Side-chain replacements in an antibody against TnpV

The surface of TnpV, a protein from Lachnospiraceae, that this antibody covered was almost entirely helical. It ran from a hydrophobic patch of methionine, leucine and isoleucine to a glutamate-rich stretch ending in a tyrosine. All structures and binding effects described here were predicted by computer, and none was measured.

Target sequence, possibly one domain of the protein: MYYPDLGLSEGTGYSIGKYGRLRRKYLQEERKEEDFRLFLNGELNEHLRRVDEACEQRMEVLIEQMMGRLGVTEQLKAENQMKWVGMTNNIRNLAEEIVVEEIVYQ

Starting antibody Fv: VH: QVQLQQSGAELAKPGASVNLSCKASGYESLLHRMHWVKQRPGQGLEWIGYIIIIVDLTSYNQQFKDKATLTADKSSSTAYMQLSRLTYEDSSVYYCARPASPDPDLGGAMGVWGTGTTVTVSS VL: DVLMTQIPLSLPVSLGDQASISCRSSQNALYYDGNYYLEWYLQKPGQSPKLLIYKASNRFSGVPDRFSGSGSGTDFTLKISRVEAEDLGVYYCFQNRPNRRTFGSGTKLEIK

This is the structural model for those sequences.
């Protein structure tokens, strides 16, 4: 069962990203009082936008940290593209798990 | 071969602190949640928390927030747990555990375990 | 905050019997990605726990196919189609999702 999009894709011309959509789903399922309050106060779209931005910023920091610490560089990509792809995928997956736990499901 | 090596048994007095270690081999251990689990004699398992070694990020069971402190050393692939202000209820076996691989299809399930460290709190 | 209730607490069996162990979550365990992060572990006497089942129904590498996991919502079951001596010990369920990481109380599988 799904909730209708109550104007999130229109309003201010802002399109809600992946993390904002996950945040809305979390609010609707586990934080119904907060979801309803944000909706009634006209604050929901801005809240979801802030979550999107925070998540993307946190993702950038984590990926940069992990790539640096594990030696995942442009040189590695040039020398061993398959290894670079594998490591980059593992790093991105972990970063997303961290960001979702830290920000989206608060 | 991936293997978790845990530090040896600890004997401590009430009010003291102890430091436990869990050393992993292999590069993949840096990219996992390293979990810590408590088991009192004859009792069930209690989840304490985890640390992600590569980024030094922690999460705690609320019941253990004031008891356990998780840290790590990236260069040695070692996770540490400090237990503070020990009481007789802290006498337990403490396990470290992690996923077997970074494959998200495993869902983070704890496929690799240490052998446990026994902590005994006695006067 | 979730309570994980296991039933029964003790399950005496004869070798070759089918065994069934229940785990109930106090809240719906469905995660937003459509998965149940519900796991089963076996701890044999004197040993560390070992993973059997992840994501409710997937057998971990090396686990015999006589073990099967199922369930949805709040109710999950581990079944052993033909109990063998090496299956004896304590079984724990564990919910492994953010803010809900909790073990069940345990079910001891033992010979009658």
């Amino acid at each position: 069962m799904y909730y209708p999009d109550l104007g999130l894709s229109e309003g201010t011309g802002y399109s809600i990203g992946k993390y904002g959509r996950l945040r809305r789903k979390y609010l609707q399922e586990e934080r119904k009082e907060e979801d309803f309050r944000l909706f009634l106060n006209g604050e929901l779209n801005e809240h979801l936008r802030r979550v999107d931005e925070a998540c993307e910023q946190r993702m950038e920091v984590l990926i940069e940290q992990m790539m640096g610490r594990l030696g995942v560089t442009e040189q590695l990509k040039a020398e061993n593209q398959m290894k670079w792809v594998g490591m980059t995928n593992n790093i991105r997956n972990l970063a997303e798990e961290i960001v979702v736990e830290e920000i989206v499901y608060q | 071969q991936v293997q978790l090596q845990q530090s040896g048994a600890e004997l401590a007095k009430p009010g003291a602190s102890v430091n436990l270690s869990c050393k992993a081999s292999g590069y993949e251990s840096l990219l996992h949640r390293m979990h810590w689990v408590k088991q009192r004699p004859g009792q069930g398992l209690e989840w304490i928390g985890y640390i992600i070694i590569i980024v030094d990020l922690t999460s705690y069971n609320q019941q253990f927030k004031d008891k356990a402190t998780l840290t790590a050393d990236k260069s040695s692939s070692t996770a540490y747990m400090q237990l503070s202000r020990l009481t007789y209820e802290d006498s337990s076996v403490y396990y470290c555990a992690r996923p077997a691989s970074p494959d998200p299809d495993l869902g983070g399930a704890m496929g690799v375990w240490g052998t446990g460290t026994t902590v005994t709190v006695s006067s | 905050d979730v309570l994980m209730t296991q039933i029964p607490l003790s399950l005496p069996v004869s070798l070759g019997d089918q065994a069934s162990i229940s785990c109930r979550s106090s809240q719906n365990a469905l995660y937003y990605d459509g998965n149940y992060y519900l796991e089963w572990y076996l701890q044999k006497p004197g040993q560390s726990p070992k993973l059997l089942i992840y994501k409710a129904s997937n057998r971990f590498s090396g686990v015999p196919d006589r073990f099967s996991g199922s369930g949805s919502g709040t109710d999950f079951t581990l079944k052993i189609s033909r109990v063998e001596a090496e299956d004896l010990g304590v079984y724990y369920c564990f919910q492994n999702r953010p803010n809900r990481r909790t073990f069940g109380s345990g079910t001891k599988l033992e010979i009658k």

Residues were numbered sequentially along each chain. At the start, heavy-chain Leu31, Ile52, Ile54, Val55 and Leu57 covered the target's Met66, Leu70, Leu94 and Ile98. Heavy-chain Arg33 and light-chain Arg101 paired with the acidic stretch, and light-chain Tyr31 and Tyr32 lay against the target's Tyr105. Each candidate was built on the best design so far, the baseline, and compared with it.

The first candidate, heavy-chain Ile54Glu + Pro102Ser, reduced predicted binding. Ile54, in CDR-H2, had rested on the target's Met66, Arg69 and Leu70 and made a backbone hydrogen bond to Arg69, whereas glutamate only grazed Arg69. Serine in CDR-H3 kept proline's contact with the target's Asn90. The antibody also shifted, and heavy-chain Arg33 lost its salt bridge to the target's Glu101. Neither replacement could be blamed individually.

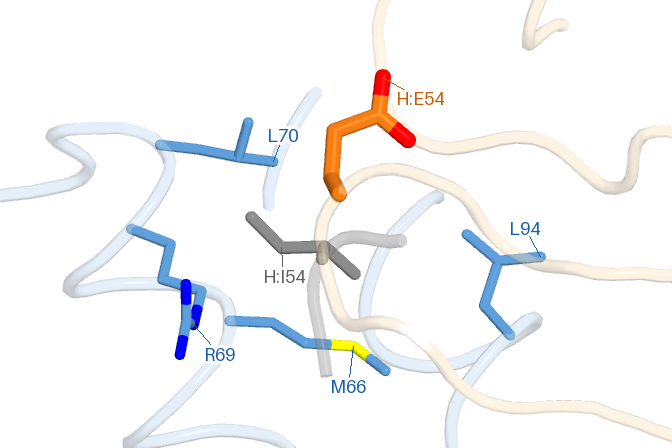
Heavy-chain Ile54Glu with the target's Met66, Arg69, Leu70 and Leu94, showing the old side chain in gray, the new one in orange and target residues in blue. The close-ups each come from a single predicted structure, whose polar contacts are dashed; a bond that most other predictions lack is treated as absent in the text.

Heavy-chain Leu30Tyr scored below the baseline. In CDR-H1, leucine had only brushed the target's Leu70, and tyrosine settled against it. The contacts did not explain the decline, a reminder that closer packing need not improve a design.

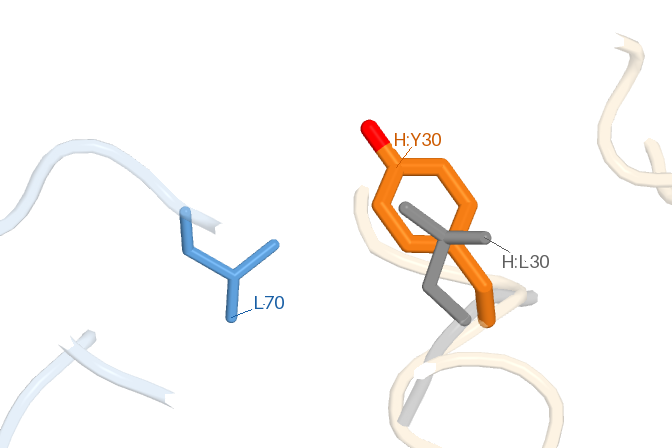
Heavy-chain Leu30Tyr beside the target's Leu70.

With heavy-chain Val55Ile + light-chain Asn99Lys, predicted binding improved. Isoleucine kept valine's contact with the target's Met66, and heavy-chain Leu31 gained one with the target's Ile91. In CDR-L3, lysine gave up asparagine's hydrogen bond to the backbone of the target's Tyr105 and only skimmed that residue and Glu101. Extra hydrophobic bulk or a positive charge near the acidic stretch could have helped, but their effects were not separated. Both replacements entered the baseline.

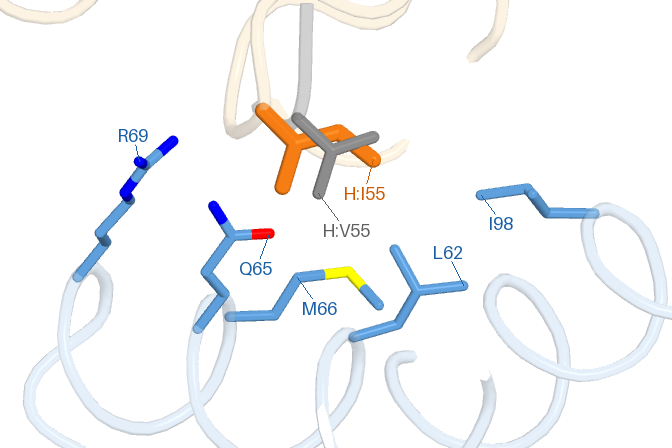
Heavy-chain Val55Ile with the target's Leu62, Gln65, Met66, Arg69 and Ile98.

Heavy-chain Arg33Asn + Ser59Asn scored far below this new baseline. Arg33, in CDR-H1, had formed salt bridges with the target's Glu97 and Glu101, while the short, neutral asparagine managed a hydrogen bond to Glu97. Heavy-chain Asn59 hydrogen-bonded to Glu101, which serine had hardly reached. Heavy-chain Leu31 also left the target's Ile91 and Leu94. Losing a positive charge between two carboxylates was a plausible cause, though it was not tested alone.

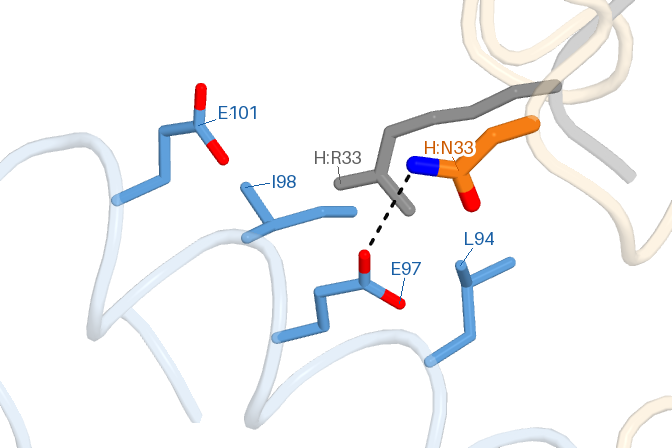
Heavy-chain Arg33Asn with the target's Leu94, Glu97, Ile98 and Glu101.

Heavy-chain Arg33Lys + light-chain Tyr31Gly left predicted binding essentially unchanged. Lysine, long and positive like arginine, retained the salt bridges to the target's Glu97 and Glu101. Glycine in CDR-L1 lost tyrosine's contact with the target's Tyr105, but light-chain Pro98 gained one, perhaps compensating. The result suggested that heavy-chain position 33 could use either positive side chain. The baseline was kept.

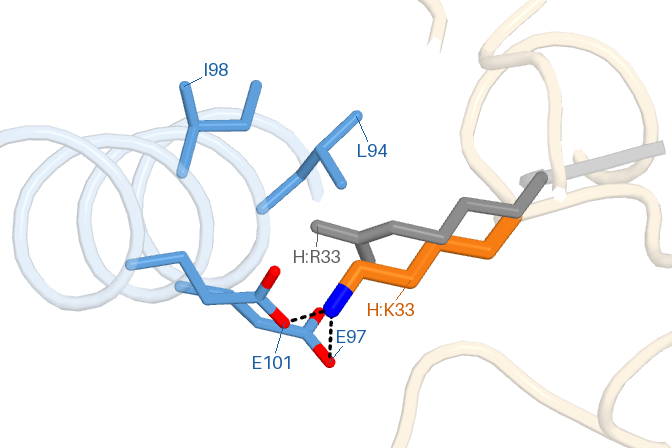
Heavy-chain Arg33Lys with the target's Leu94, Glu97, Ile98 and Glu101.

Predicted binding was reduced by heavy-chain Leu57Val + light-chain Lys99Arg. The shorter valine in CDR-H2 lost leucine's hold on the target's Ile98 and scarcely met Glu102. Arginine came close to the target's Arg31, a like charge, where lysine had lightly touched Glu101 and Tyr105. Light-chain Arg97 also lost its salt bridge to the target's Glu30. Poorer packing, repulsion or both could have been responsible.

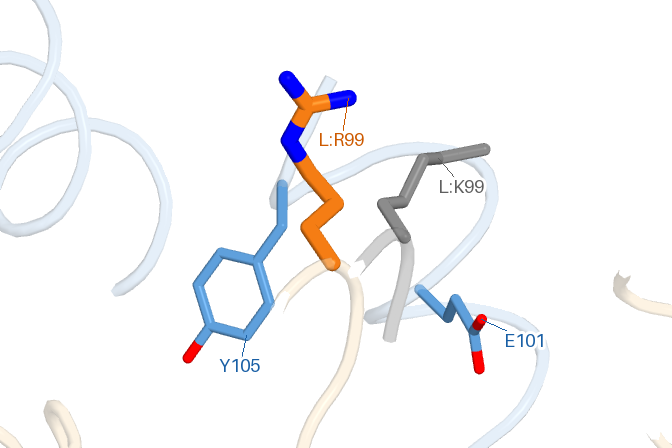
Light-chain Lys99Arg with the target's Glu101 and Tyr105.

Heavy-chain Ile54Val scored level with the baseline and was not adopted. Valine preserved the packing against the target's Met66, Arg69 and Leu70, along with the backbone hydrogen bond to Arg69. Isoleucine's additional carbon apparently contributed little.

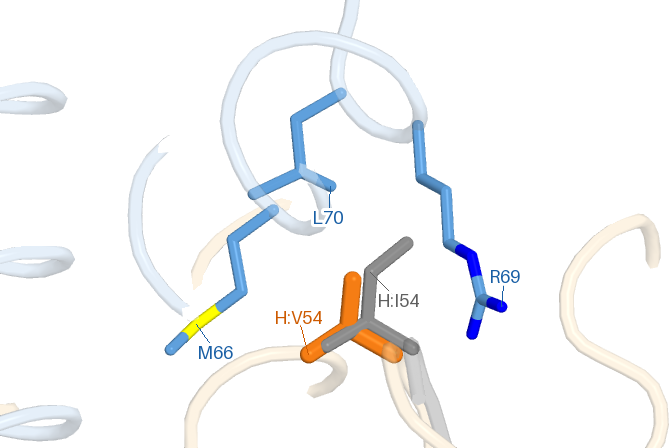
Heavy-chain Ile54Val with the target's Met66, Arg69 and Leu70.

Light-chain Tyr32Val lowered predicted binding. In the baseline, this CDR-L1 tyrosine lay against the target's Leu22, Val100 and Tyr105. Valine kept Tyr105 and gained packing and a backbone hydrogen bond with the target's Lys25, but lost the other two partners. A small, branched side chain probably could not span the hydrophobic surface that the ring had covered.

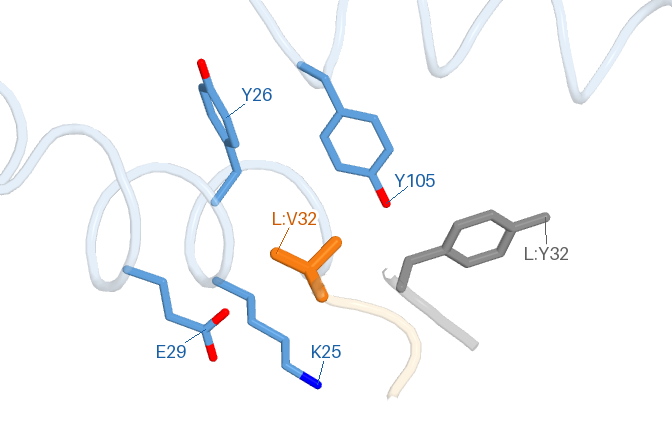
Light-chain Tyr32Val with the target's Lys25, Tyr26, Glu29 and Tyr105, the old binder overlaid on the new pose.

For heavy-chain Pro102Tyr + light-chain Asn28Lys, predicted binding stayed about the same. Tyrosine leaned on the target's Asn90 as proline had, and neither residue at light-chain position 28 made a lasting target contact. The larger side chains had found no new partners, and the baseline stood.

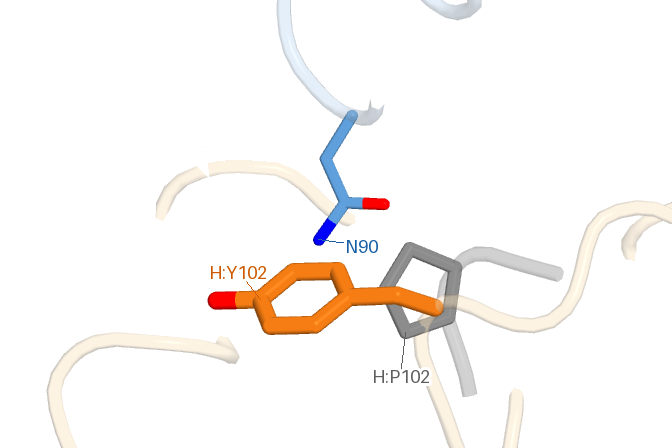
Heavy-chain Pro102Tyr beside the target's Asn90.

Light-chain Tyr37Arg scored above the baseline. The CDR-L1 tyrosine had made no stable contact with the target, whereas arginine formed a salt bridge with its Glu97. Light-chain Tyr32 also gained a hydrogen bond to the target's Glu96. The benefit belonged to this single replacement, most likely because a long, positive side chain could reach the acidic helix. It was carried forward.

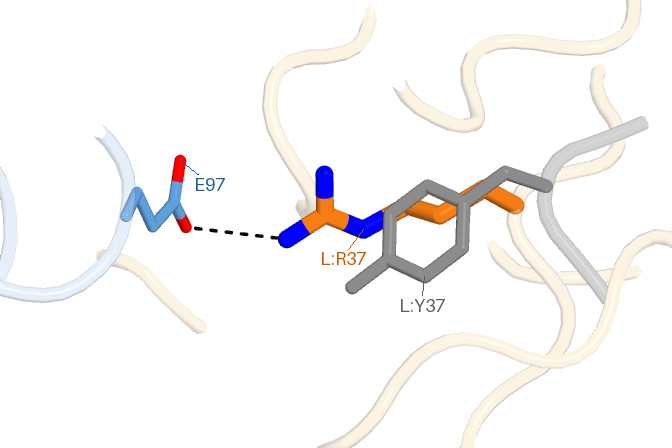
Light-chain Tyr37Arg beside the target's Glu97.

Light-chain Pro98Tyr improved predicted binding and joined the baseline. Proline in CDR-L3 had sat against the target's Glu101, while tyrosine packed against its Tyr105. Light-chain Tyr31 and Tyr32 gained packing with the target's Glu101 and Glu97, respectively. Meeting one aromatic ring with another, together with these adjustments, seemingly outweighed two losses: heavy-chain Ile55 left the target's Met66, and light-chain Arg100 lost its salt bridge to the target's Glu30.

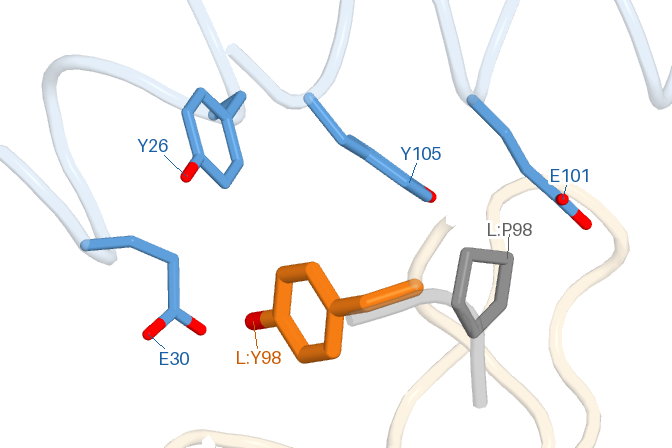
Light-chain Pro98Tyr with the target's Tyr26, Glu30, Glu101 and Tyr105.

Heavy-chain Ile54Leu made no clear difference to predicted binding. Leucine reproduced isoleucine's contacts with the target's Met66, Arg69 and Leu70, including the backbone hydrogen bond. Neighboring heavy-chain Ile55 picked up the target's Gln65 and Met66 without evident benefit. The site seemed indifferent to side-chain branching, and isoleucine stayed.

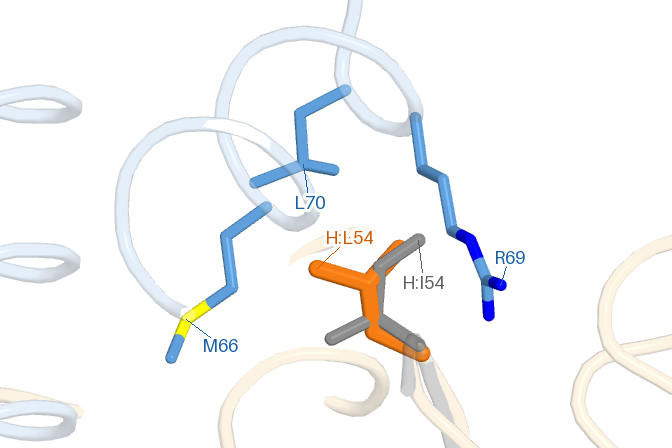
Heavy-chain Ile54Leu with the target's Met66, Arg69 and Leu70.

With heavy-chain Tyr27Asp, the candidate scored about even with the baseline. The CDR-H1 tyrosine had rested on the target's Met87, but aspartate found no consistent partner, and heavy-chain Leu30 slipped off the target's Leu70. These contacts evidently carried little weight. The replacement was not kept.

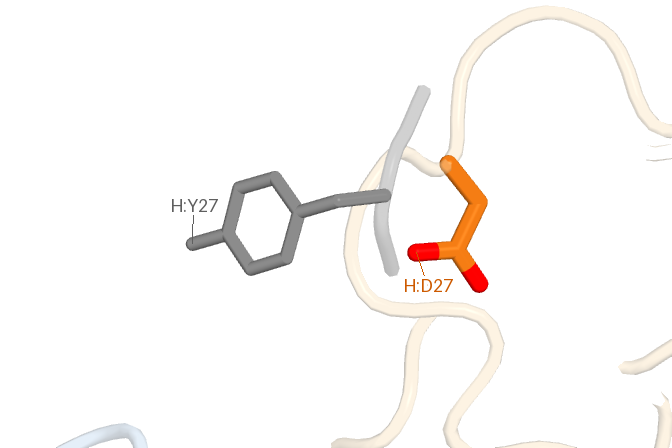
Heavy-chain Tyr27Asp, the old binder overlaid on the new pose, with no target residue near enough to be drawn.

Light-chain Arg37Tyr, a return to the original residue, greatly reduced predicted binding. The salt bridge to the target's Glu97 vanished, and tyrosine again had no steady partner. Light-chain Tyr31 and Tyr32 both lost their packing against Glu97, and Tyr31 lost a hydrogen bond to the target's Glu101. Arginine therefore appeared both to supply a charge pair and to help seat the rest of CDR-L1.

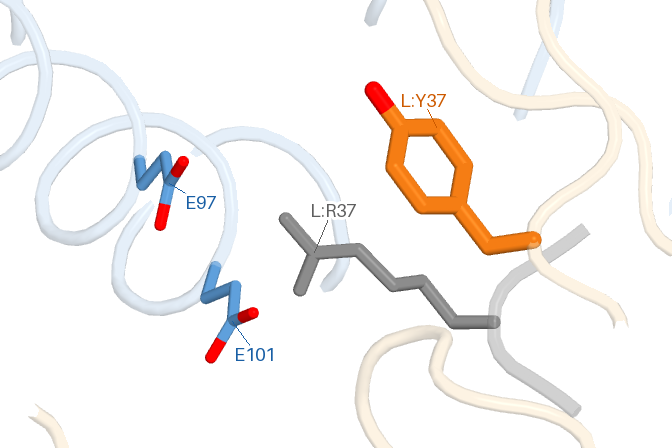
Light-chain Arg37Tyr with the target's Glu97 and Glu101.

Heavy-chain Ile54Glu, this time alone, left predicted binding roughly unchanged and was not adopted. Glutamate lost the target's Met66 but kept the packing against Arg69 and Leu70 and the backbone hydrogen bond. Heavy-chain Leu31 took up Met66, and heavy-chain Ile55 engaged the target's Gln65. Position 54 thus tolerated even a charge, perhaps because its hydrogen bond needed no particular side chain. The first candidate's decline might have reflected its accompanying serine or its different baseline.

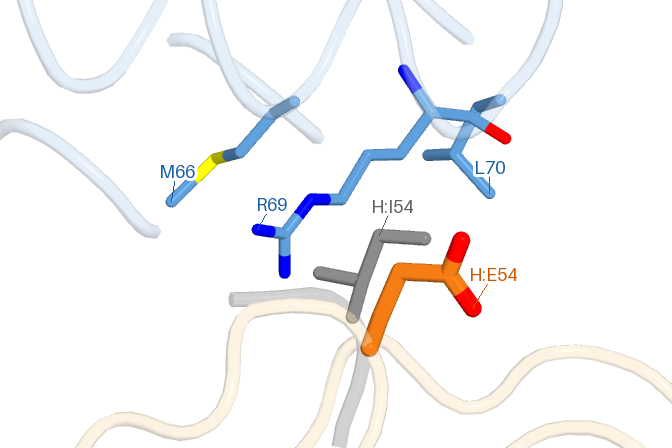
Heavy-chain Ile54Glu with the target's Met66, Arg69 and Leu70.

Light-chain Lys99Arg on its own also scored on a par with the baseline, so lysine remained. Both side chains made only glancing contact with the target's Glu101 and Glu102, and no close approach to its Arg31 appeared. This cast suspicion on heavy-chain Leu57Val in the earlier pair, although the baseline had changed in between.

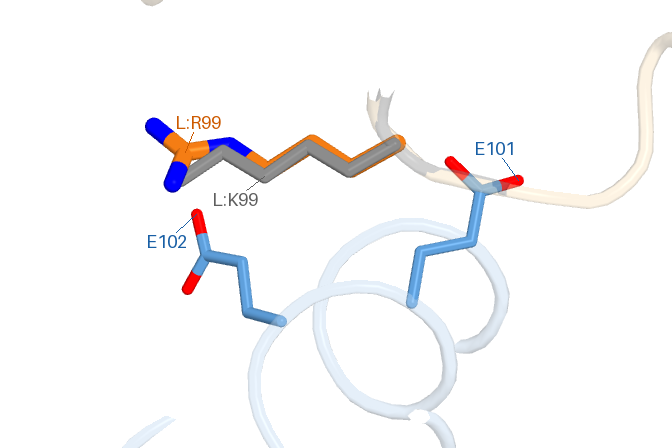
Light-chain Lys99Arg with the target's Glu101 and Glu102.

The best design carried heavy-chain Val55Ile and light-chain Tyr37Arg + Pro98Tyr + Asn99Lys. Its predicted binding was far above that of the starting antibody, and its interface was modelled with confidence.

Final sequence: VH: QVQLQQSGAELAKPGASVNLSCKASGYESLLHRMHWVKQRPGQGLEWIGYIIIIIDLTSYNQQFKDKATLTADKSSSTAYMQLSRLTYEDSSVYYCARPASPDPDLGGAMGVWGTGTTVTVSS VL: DVLMTQIPLSLPVSLGDQASISCRSSQNALYYDGNYRLEWYLQKPGQSPKLLIYKASNRFSGVPDRFSGSGSGTDFTLKISRVEAEDLGVYYCFQNRYKRRTFGSGTKLEIK

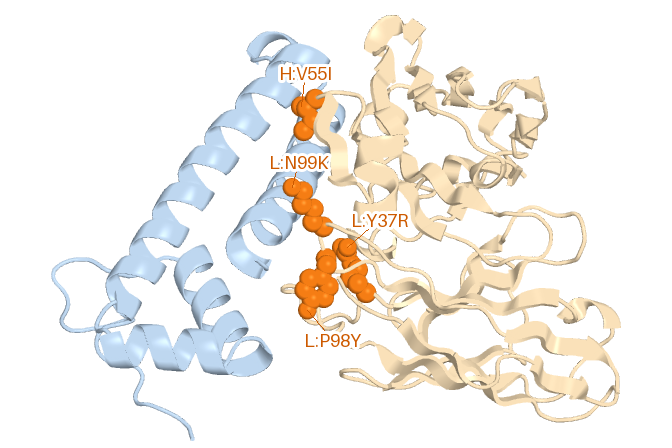
The final complex, with the target in pale blue, the binder in pale orange and side chains that differ from the start as orange spheres.

Above all, the predictions favored long, positive side chains facing the target's Glu97 and Glu101. Light-chain Arg37 had the firmest support, having been tested alone in both directions. Heavy-chain position 33 appeared to accept arginine or lysine, and light-chain Arg101 supplied a further salt bridge, though it was never varied. Aromatic rings were favored beside these charges, with light-chain Tyr98 against the target's Tyr105 and light-chain Tyr32 reaching its Leu22 and Val100.

On the hydrophobic patch, aliphatic side chains at heavy-chain positions 31, 52 and 57 covered the target's Leu70, Ile91, Leu94 and Ile98, although only position 57 was varied, and only in a pair. Heavy-chain positions 27 and 54 and light-chain position 99 were tolerant of the single replacements tried. The predictions argued against giving up light-chain Arg37, shrinking light-chain Tyr32 to valine or placing tyrosine at heavy-chain position 30. Less certainly, they disfavored neutralizing heavy-chain Arg33 or shortening heavy-chain Leu57.